The target was the ribosome hibernation promoting factor from a Leptospiraceae bacterium.

Target sequence: MDISYHWHNVEQSDAIEDYTNKKIQKLADHFSSLMSAVVRFKVEKLDQFVELAIDADGHQFIASERDHDLYAAIDLAEEKLEKQIRRHKEKHLSKRHRPRNP

Starting binder: HNEEELEEAFAEAAFEEGGSPEARFYAILIVIVDFLLRINYRRIHNASDELDEAEEEGSDEAEEISEELAFLFEIEDTLYAILRYLYFEFERAQ

Predicted complex (target, then binder):
Amino acid sequence: MDISYHWHNVEQSDAIEDYTNKKIQKLADHFSSLMSAVVRFKVEKLDQFVELAIDADGHQFIASERDHDLYAAIDLAEEKLEKQIRRHKEKHLSKRHRPRNP
Amino acid sequence: HNEEELEEAFAEAAFEEGGSPEARFYAILIVIVDFLLRINYRRIHNASDELDEAEEEGSDEAEEISEELAFLFEIEDTLYAILRYLYFEFERAQ
């Protein structure tokens, strides 16, 4: 799995990247192979932003979240992506009478 | 660390008569790029809200909105790369 980080006018943090890596790995468990992820961090005024874009199994899952606490923003983004992945799986199942494998 | 305060400082540098003309040129460009970043932030916010609605409804528009958001993130990356270059040149030219 390939994860790229962009720190837009925000000081890089290994702790934040390690936390984010764990969150993305959890999301990757939904796929047979995770192709790539790009993570962007930025700050505007009092808000800390995370932008997550994941390309997996020929589909893109993308979210932007913010909070005063960057860890909380990451949690919110992960939750949003989790919902997108589940809806994608449900839509894919409804288009086929029976999936062979998850 | 307030982006608004930094923006105001560069605006002042751009319009001051005293100082390096080259530094003033880069200060003007910094103000312009920062303005473009603020426009792009608003577009990202709006697209993110639209995506949330489309996902909740199960609308096929969600894919198109996701592609727009990905494009806006690419624009954001480019603008920050340009801004970083302009900061370096401004400091050199002072």
């Amino acid at each position: 799995m390939d994860i790229s980080y962009h720190w837009h006018n925000v000081e890089q943090s290994d702790a934040i990247e390690d936390y984010t890596n764990k969150k993305i790995q959890k999301l990757a468990d939904h796929f047979s192979s995770l192709m790539s992820a790009v993570v962007r961090f930025k700050v505007e005024k009092l808000d800390q932003f995370v932008e997550l874009a994941i390309d997996a199994d020929g589909h893109q899952f993308i979210a932007s979240e913010r909070d005063h606490d960057l860890y909380a923003a990451i949690d919110l983004a992960e939750e949003k992506l989790e919902k997108q992945i589940r809806r994608h799986k449900e839509k894919h199942l409804s288009k086929r009478h029976r999936p062979r494998n998850p | 660390h307030n982006e608004e305060e930094l923006e105001e400082a560069f605006a002042e540098a751009a319009f001051e008569e005293g100082g390096s003309p080259e530094a003033r040129f880069y200060a003007i460009l910094i103000v312009i790029v920062d303005f473009l970043l603020r426009i792009n932030y608003r577009r990202i916010h709006n697209a993110s809200d639209e995506l949330d609605e489309a996902e909740e409804e199960g609308s096929d528009e969600a894919e198109e909105i996701s592609e727009e958001l990905a494009f806006l993130f690419e624009i954001e990356d480019t603008l920050y790369a340009i801004l970083r270059y302009l900061y370096f040149e401004f400091e050199r030219a002072q």

Nothing here was measured: every structure and every outcome was a computed prediction.

## Variant 1

Against the target, F35H+E74R+E76A was predicted to perform worse than the starting binder, our first reference. On the binder's third helix, E74 had formed a salt bridge with target R40, while E76 had paired with target K42 and rested against H8. R74 found no lasting partner, and A76 only grazed R40. Binder position 35 made no stable contact in either form. The binder shifted, and the lost acids seemed the likeliest cause of the decline.

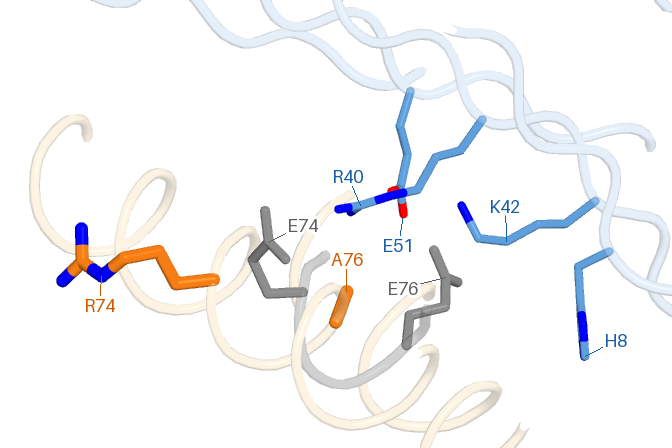
E76A and E74R near target H8, R40, K42 and E51, with old side chains in gray, new ones in orange and target residues in blue. In every panel, a dashed line is a polar contact in that particular model; the description keeps to bonds found in a majority of the models.

## Variant 2

The computed affinity of A70Q+E76A+Y87E was lower than that of the reference. Binder Q70 settled against target I62, which the alanine had only brushed, and position 87 lost a faint contact with target N9. Once more, A76 gave up target H8 and K42, and the binder moved. Two setbacks sharing E76A cast suspicion on that substitution, though neither isolated it.

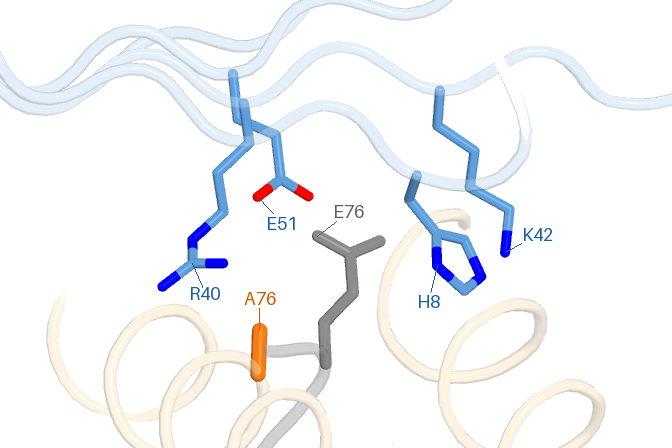
E76A beside target H8, R40, K42 and E51.

## Variant 3

According to the prediction, E76A alone bound the target worse than the reference. Alanine relieved an awkward closeness to the negative charge of target E51, but sacrificed the salt bridge to K42 and the packing on H8. As the binder shifted, its D52 and D60 also parted from target K80 and K91. The glutamate apparently earned its place despite its acidic neighbor.

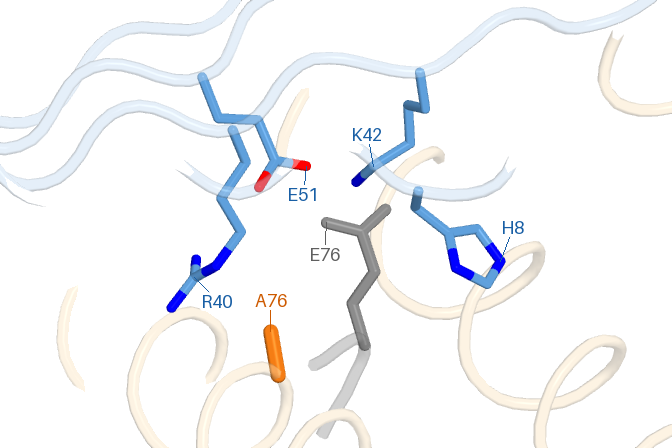
The single substitution E76A, with target H8, R40, K42 and E51.

## Variant 4

Next came E56K, and the result was a far looser predicted binder than the reference. E56, on the binder's second helix, had formed a salt bridge with target R87. The lysine held on to nothing, the binder moved, and its bridges to target K80 and K91 disappeared. Presenting a positive charge to this basic stretch of target helix probably turned attraction into repulsion.

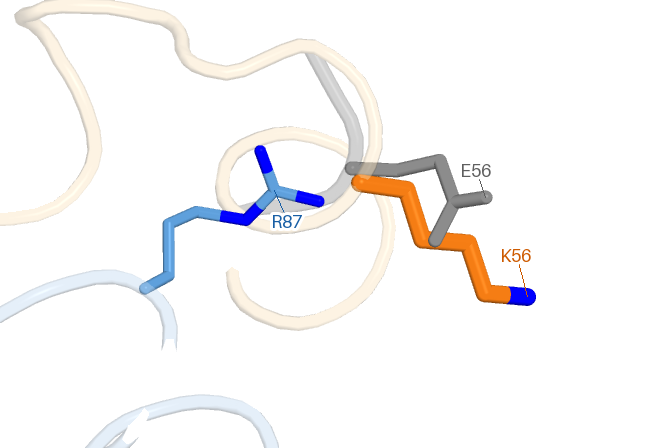
E56K opposite target R87.

## Variant 5

In the modelled complex, E74Q+E76D+Y80H performed worse than the reference. Binder Q74 lost the salt bridge to target R40, while the shorter D76 paired with both R40 and K42. Binder H80 stayed against target H8 but exchanged N9 for R40. The binder shifted and again lost its bridges to target K80 and K91. Keeping an acid at position 76 was therefore not enough in this combination.

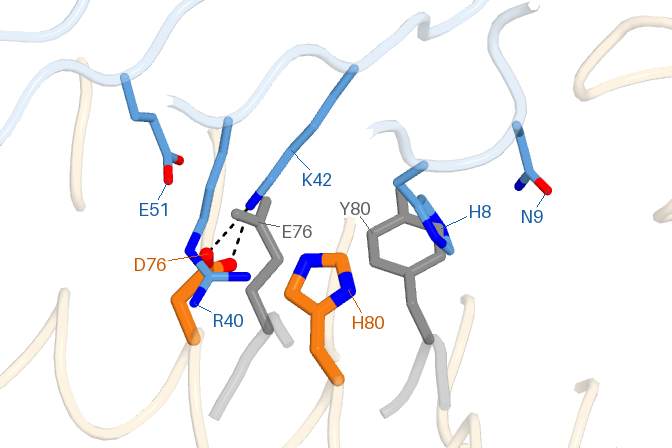
E76D and Y80H among target H8, N9, R40, K42 and E51.

## Variant 6

With F73Y, predicted affinity fell far below that of the reference. Binder F73 had lain against R40, E51 and I62 on the target's strands. Tyrosine added only a hydroxyl, yet the variant could not be placed reliably on the target, leaving no new contacts to interpret. One plausible reading was that this site poorly tolerated extra bulk or polarity at the ring's tip.

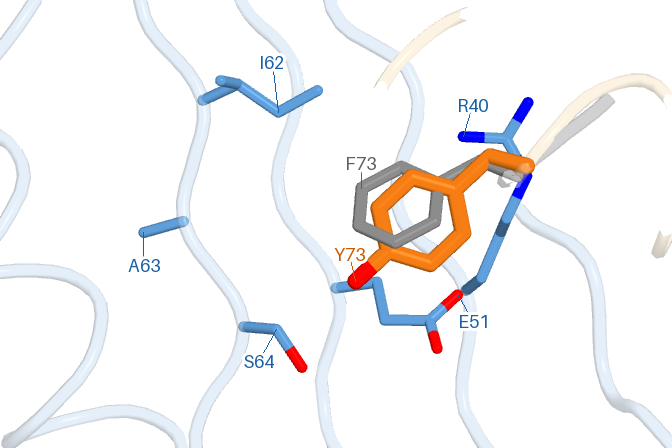
F73Y laid onto the reference pose, near target R40, E51, I62, A63 and S64.

## Variant 7

The prediction had I44P+A70K+E76D binding far worse than the reference. Binder I44 had lightly touched target K42, E51 and S64, A70 had skimmed target Q60 and I62, and E76 had bridged to K42. No trustworthy arrangement emerged afterwards. Proline might have disrupted the second helix, lysine might have crowded the interface, or the shorter acid might have fitted poorly, but these effects could not be separated.

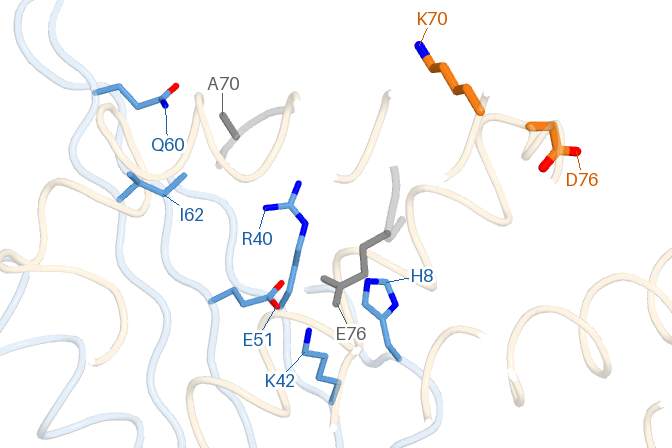
E76D and A70K laid onto the reference pose, with target H8, R40, K42, E51, Q60 and I62.

## Variant 8

Evaluating E3K+H45Q+D77N gave a much looser predicted binder than the reference. Binder K3 removed a like-charge pairing and leaned on target E44, while Q45 only brushed target F49 and R66. Binder D77 had formed a salt bridge with target R40 and a hydrogen bond with H8, whereas neutral N77 offered just a hydrogen bond to R40. Binder F73 also came away from R40, so a weakened hold on that arginine may have contributed.

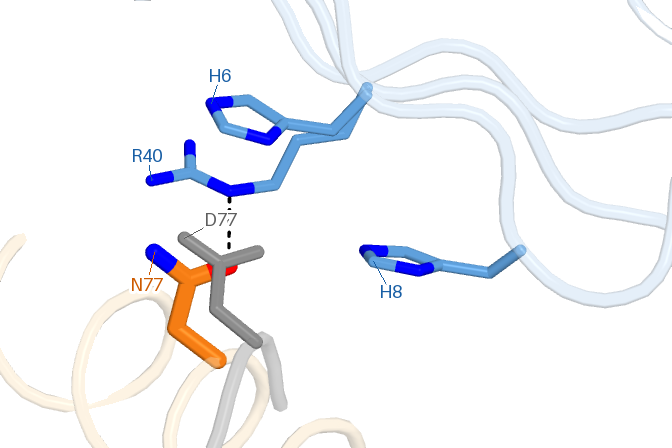
D77N beside target H6, H8 and R40.

## Variant 9

Against the target, E55I was predicted to perform better than the reference. Binder E55 had rested on target Q84 and made a backbone hydrogen bond to R87. Isoleucine instead nestled against K83, Q84 and R87. Lysine and arginine carry long hydrocarbon stems beneath their charges, and these probably suited a branched nonpolar side chain. The binder shifted, bringing its H45 onto target F49 and S64, and improved despite losing the bridges from D52 and D60 to target K80 and K91. E55I was carried forward in the new reference.

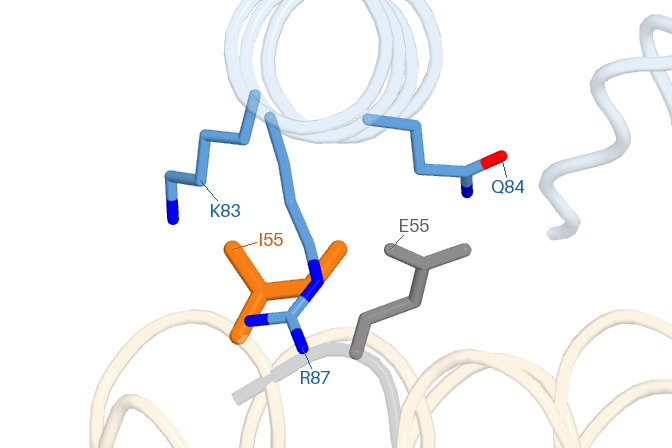
E55I against target K83, Q84 and R87.

## Variant 10

The expected affinity of S66Q was about the same as that of the reference. Binder S66 had no persistent contact in this pose, and the longer glutamine only just reached target Q60, F61 and Q84. Such glancing contacts seemed to add little, and the serine stayed.

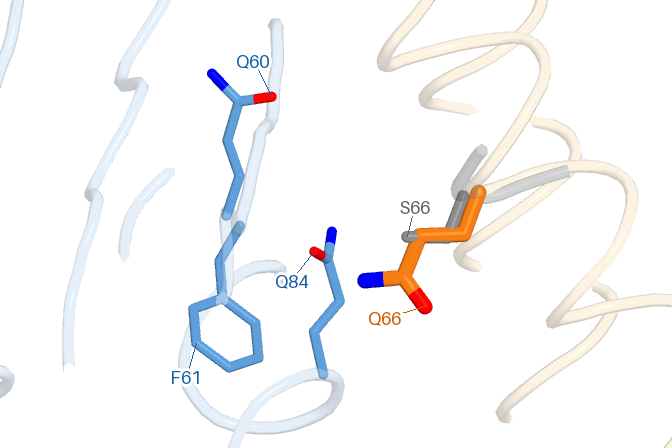
S66Q near target Q60, F61 and Q84.

## Variant 11

By the prediction, L51M+D52H+E63Y bound far worse than the reference. Binder L51 had leaned on target Q84, D52 had lain against target K80 and paired with K83, and E63 had formed salt bridges with target R87 and K91. The variant had no dependable placement. Stripping acids from opposite the target's basic helix was a plausible cause, although the methionine could not be excluded.

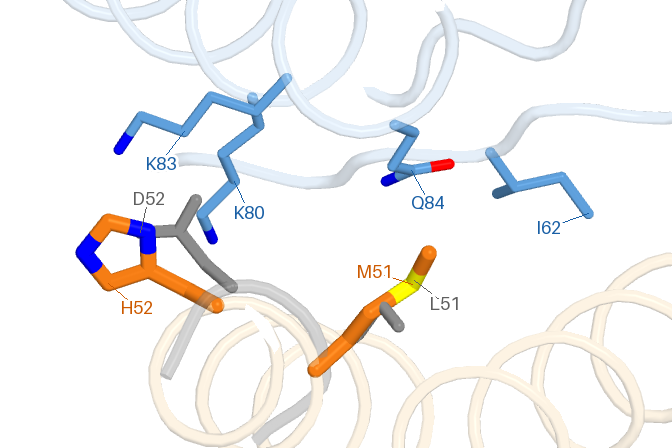
D52H and L51M laid onto the reference pose, with target I62, K80, K83 and Q84.

## Variant 12

Then came H1M+Y41G+D49N, which gave a tighter predicted binder than the reference. Binder M1 lost a faint contact with target K45, and G41 only skimmed target K42, where the tyrosine had packed. N49 gave up a salt bridge to target K80 but also escaped the like charge of target E65.

The gains lay elsewhere. As the binder resettled, its L51 met target I62, and its D52 and E56 paired with target K80 and R87, while H45 left target F49 and S64. Removing bulk or repulsion might have allowed this, but no single substitution could take the credit. All three joined E55I in the new reference.

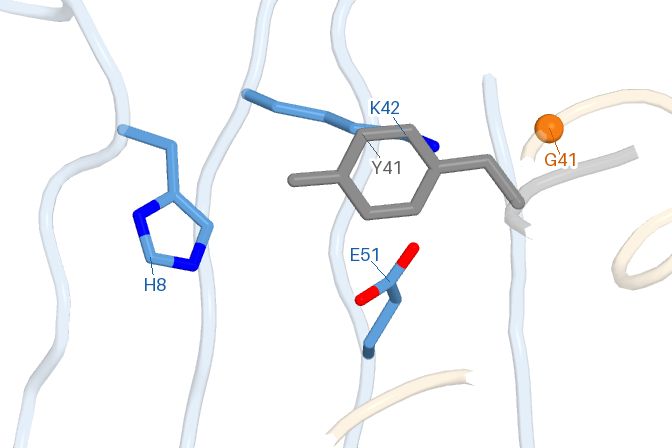
Y41G near target H8, K42 and E51.

## Variant 13

N2S+S66Q+D77T was modelled as performing on par with the reference. Binder position 2 remained unengaged, Q66 lost a backbone hydrogen bond to target Q60, and T77 let go of target H8 and barely reached R40. The binder shifted, gaining among other contacts a salt bridge from its R42 to target E44. These gains perhaps offset the losses, so D77 appeared replaceable in this setting. The reference was retained.

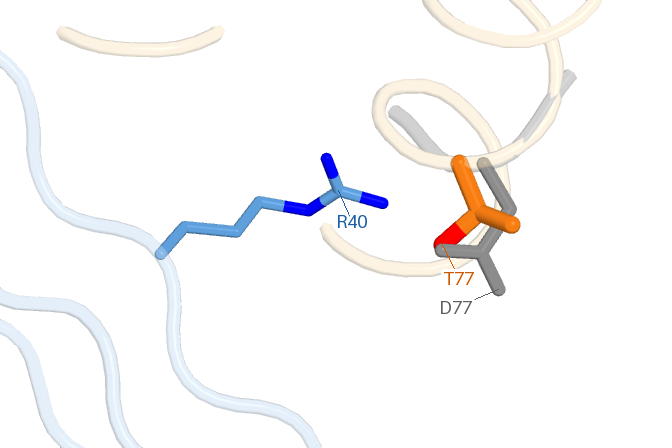
D77T beside target R40, with the old binder laid onto the new pose.

## Variant 14

For A81R, computed affinity was essentially unchanged from the reference. Neither side chain at this third-helix position engaged the target steadily, which probably explained the tolerance, even though binder S66 and Y80 lost their contacts with target Q60 and K42. The substitution was not kept.

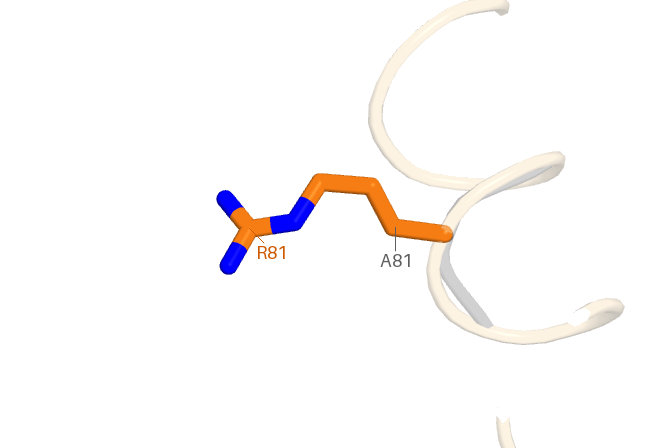
A81R, with no target residue close enough to be drawn.

## Variant 15

According to the prediction, I55T+Y80N+L83G bound far worse than the reference. Binder T55 lay against target K83 and Q84, but replaced packing on R87 with a backbone hydrogen bond. N80 held target H8 while losing the tyrosine's reach to N9 and K42, and G83 lost a light touch on N9. Reduced nonpolar surface could have been responsible, as could a helix loosened by glycine.

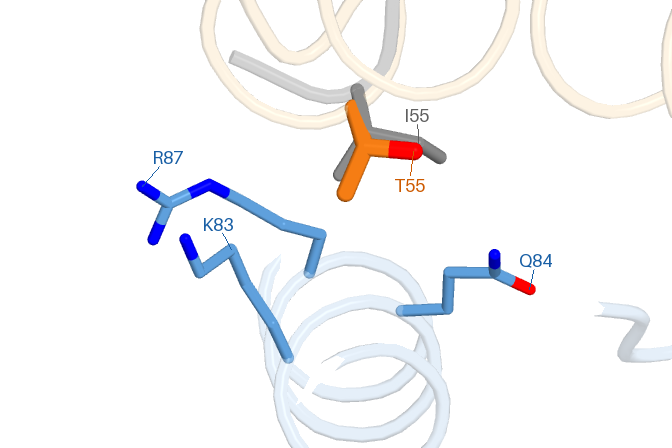
I55T against target K83, Q84 and R87.

## Variant 16

The combination L69M+F73Y+Y80F yielded a far looser modelled binder than the reference. All three positions kept their packing partners, and binder Y73 even added a hydrogen bond to target S64. Although binder S66 and E76 lost touch with target Q60 and H8, the contacts did not explain so large a drop. F73Y was the leading suspect, having done badly alone.

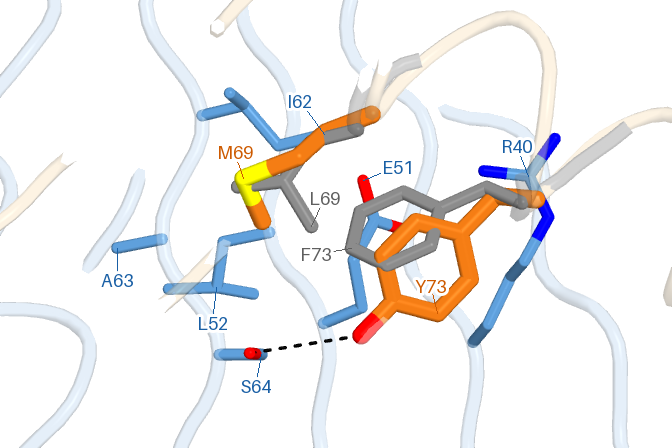
F73Y and L69M among target R40, E51, I62 and S64.

## Variant 17

Against the target, S48Q+I55D+E56W was predicted to perform far worse than the reference. Binder S48 had hydrogen-bonded to target K80, I55 had rested on target Q84 and R87, and E56 had bridged to target K83 and R87. No reliable complex emerged. Putting a charge where nonpolar packing had served, and a bulky ring where a charge had served, probably spoiled the match to this helix.

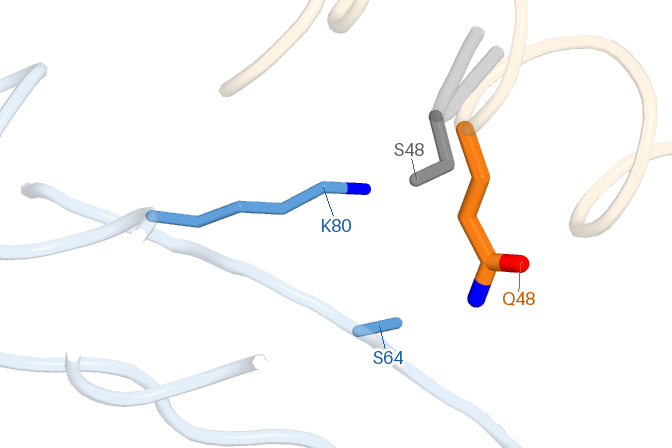
S48Q near target S64 and K80.

## Variant 18

The predicted affinity of R38Y+S66A+E67Q was far lower than that of the reference. Binder Y38 removed a positive charge near target K45, while A66 and Q67 gave up a backbone hydrogen bond and a light contact with target Q60. The binder shifted, and its S48, I55 and Y80 parted from target K80, R87 and K42, respectively. Since S66 had been replaced before without penalty, the local contacts left the size of this decline unexplained.

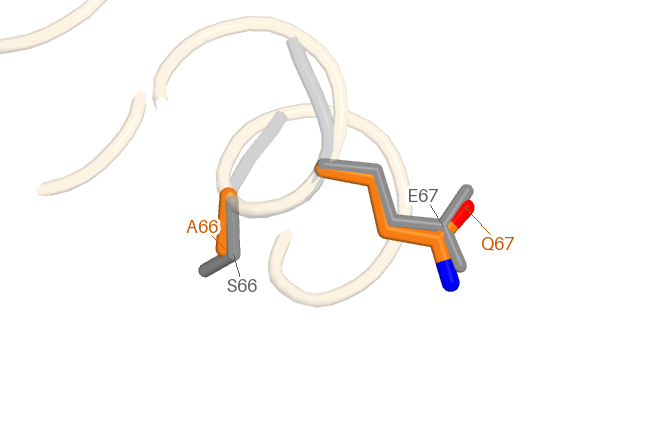
S66A and E67Q, with the old binder laid onto the new pose and no target residue close enough to be drawn.

## Variant 19

In the prediction, F73W bound the target far worse than the reference. Phenylalanine had fitted against target R40, E51 and I62, whereas the tryptophan variant could not be positioned with confidence. Together with the tyrosine results, this suggested a site with little room for a larger ring.

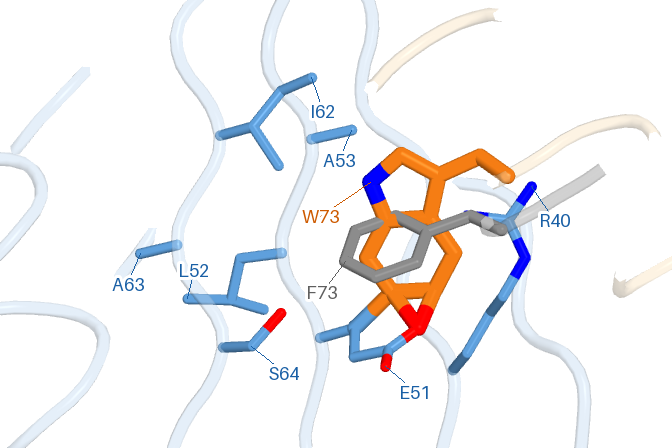
F73W laid onto the reference pose, near target R40, E51, I62 and S64.

## The resulting design

The best design was variant 12, carrying H1M+Y41G+D49N+E55I. It had a confidently modelled interface and was predicted to bind far better than the starting binder.

Final sequence: MNEEELEEAFAEAAFEEGGSPEARFYAILIVIVDFLLRINGRRIHNASNELDEAIEEGSDEAEEISEELAFLFEIEDTLYAILRYLYFEFERAQ

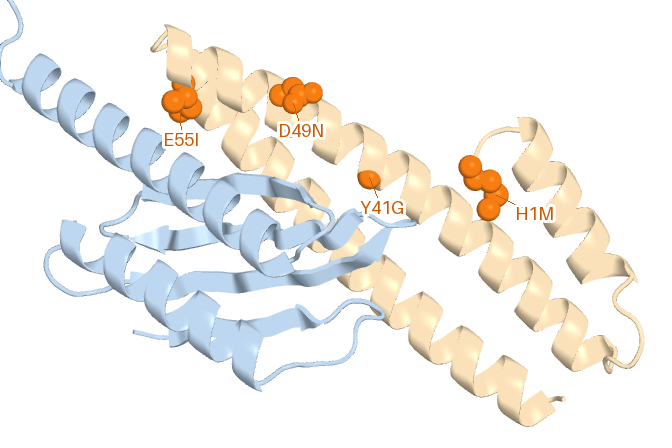
The whole final complex, with the target in pale blue, the binder in pale orange and side chains that differ from the start as orange spheres.

What, then, did the predictions favor? Opposite the target's basic helix, they favored acids around a nonpolar contact. Binder D52, E56 and D60 paired with target K80, K83, R87 and K91, and binder S48 added a hydrogen bond to K80. Among them sat isoleucine at binder position 55, the only improvement traced to a single substitution.

Across the target's strands and adjoining loop, they favored phenylalanine at binder position 73, with L51 and L69 joining it on target I62. Glutamate at binder position 76 served target H8 and K42, and aromatic Y80 covered target H8, N9 and K42, though it was never changed alone. Binder D77 paired with target R40 but was dispensable in one combination. Glycine at binder position 41 and neutral asparagine at 49 were favored only as part of a group, while glutamine at 66 and arginine at 81 made little difference.

The predictions argued most directly against enlarging F73, reversing the charge of E56 or trimming E76 to alanine. Less certainly, because the substitutions came in groups, they disfavored small polar residues at binder position 55, a proline within the second helix, and removing several acids at once from opposite the target's basic helix.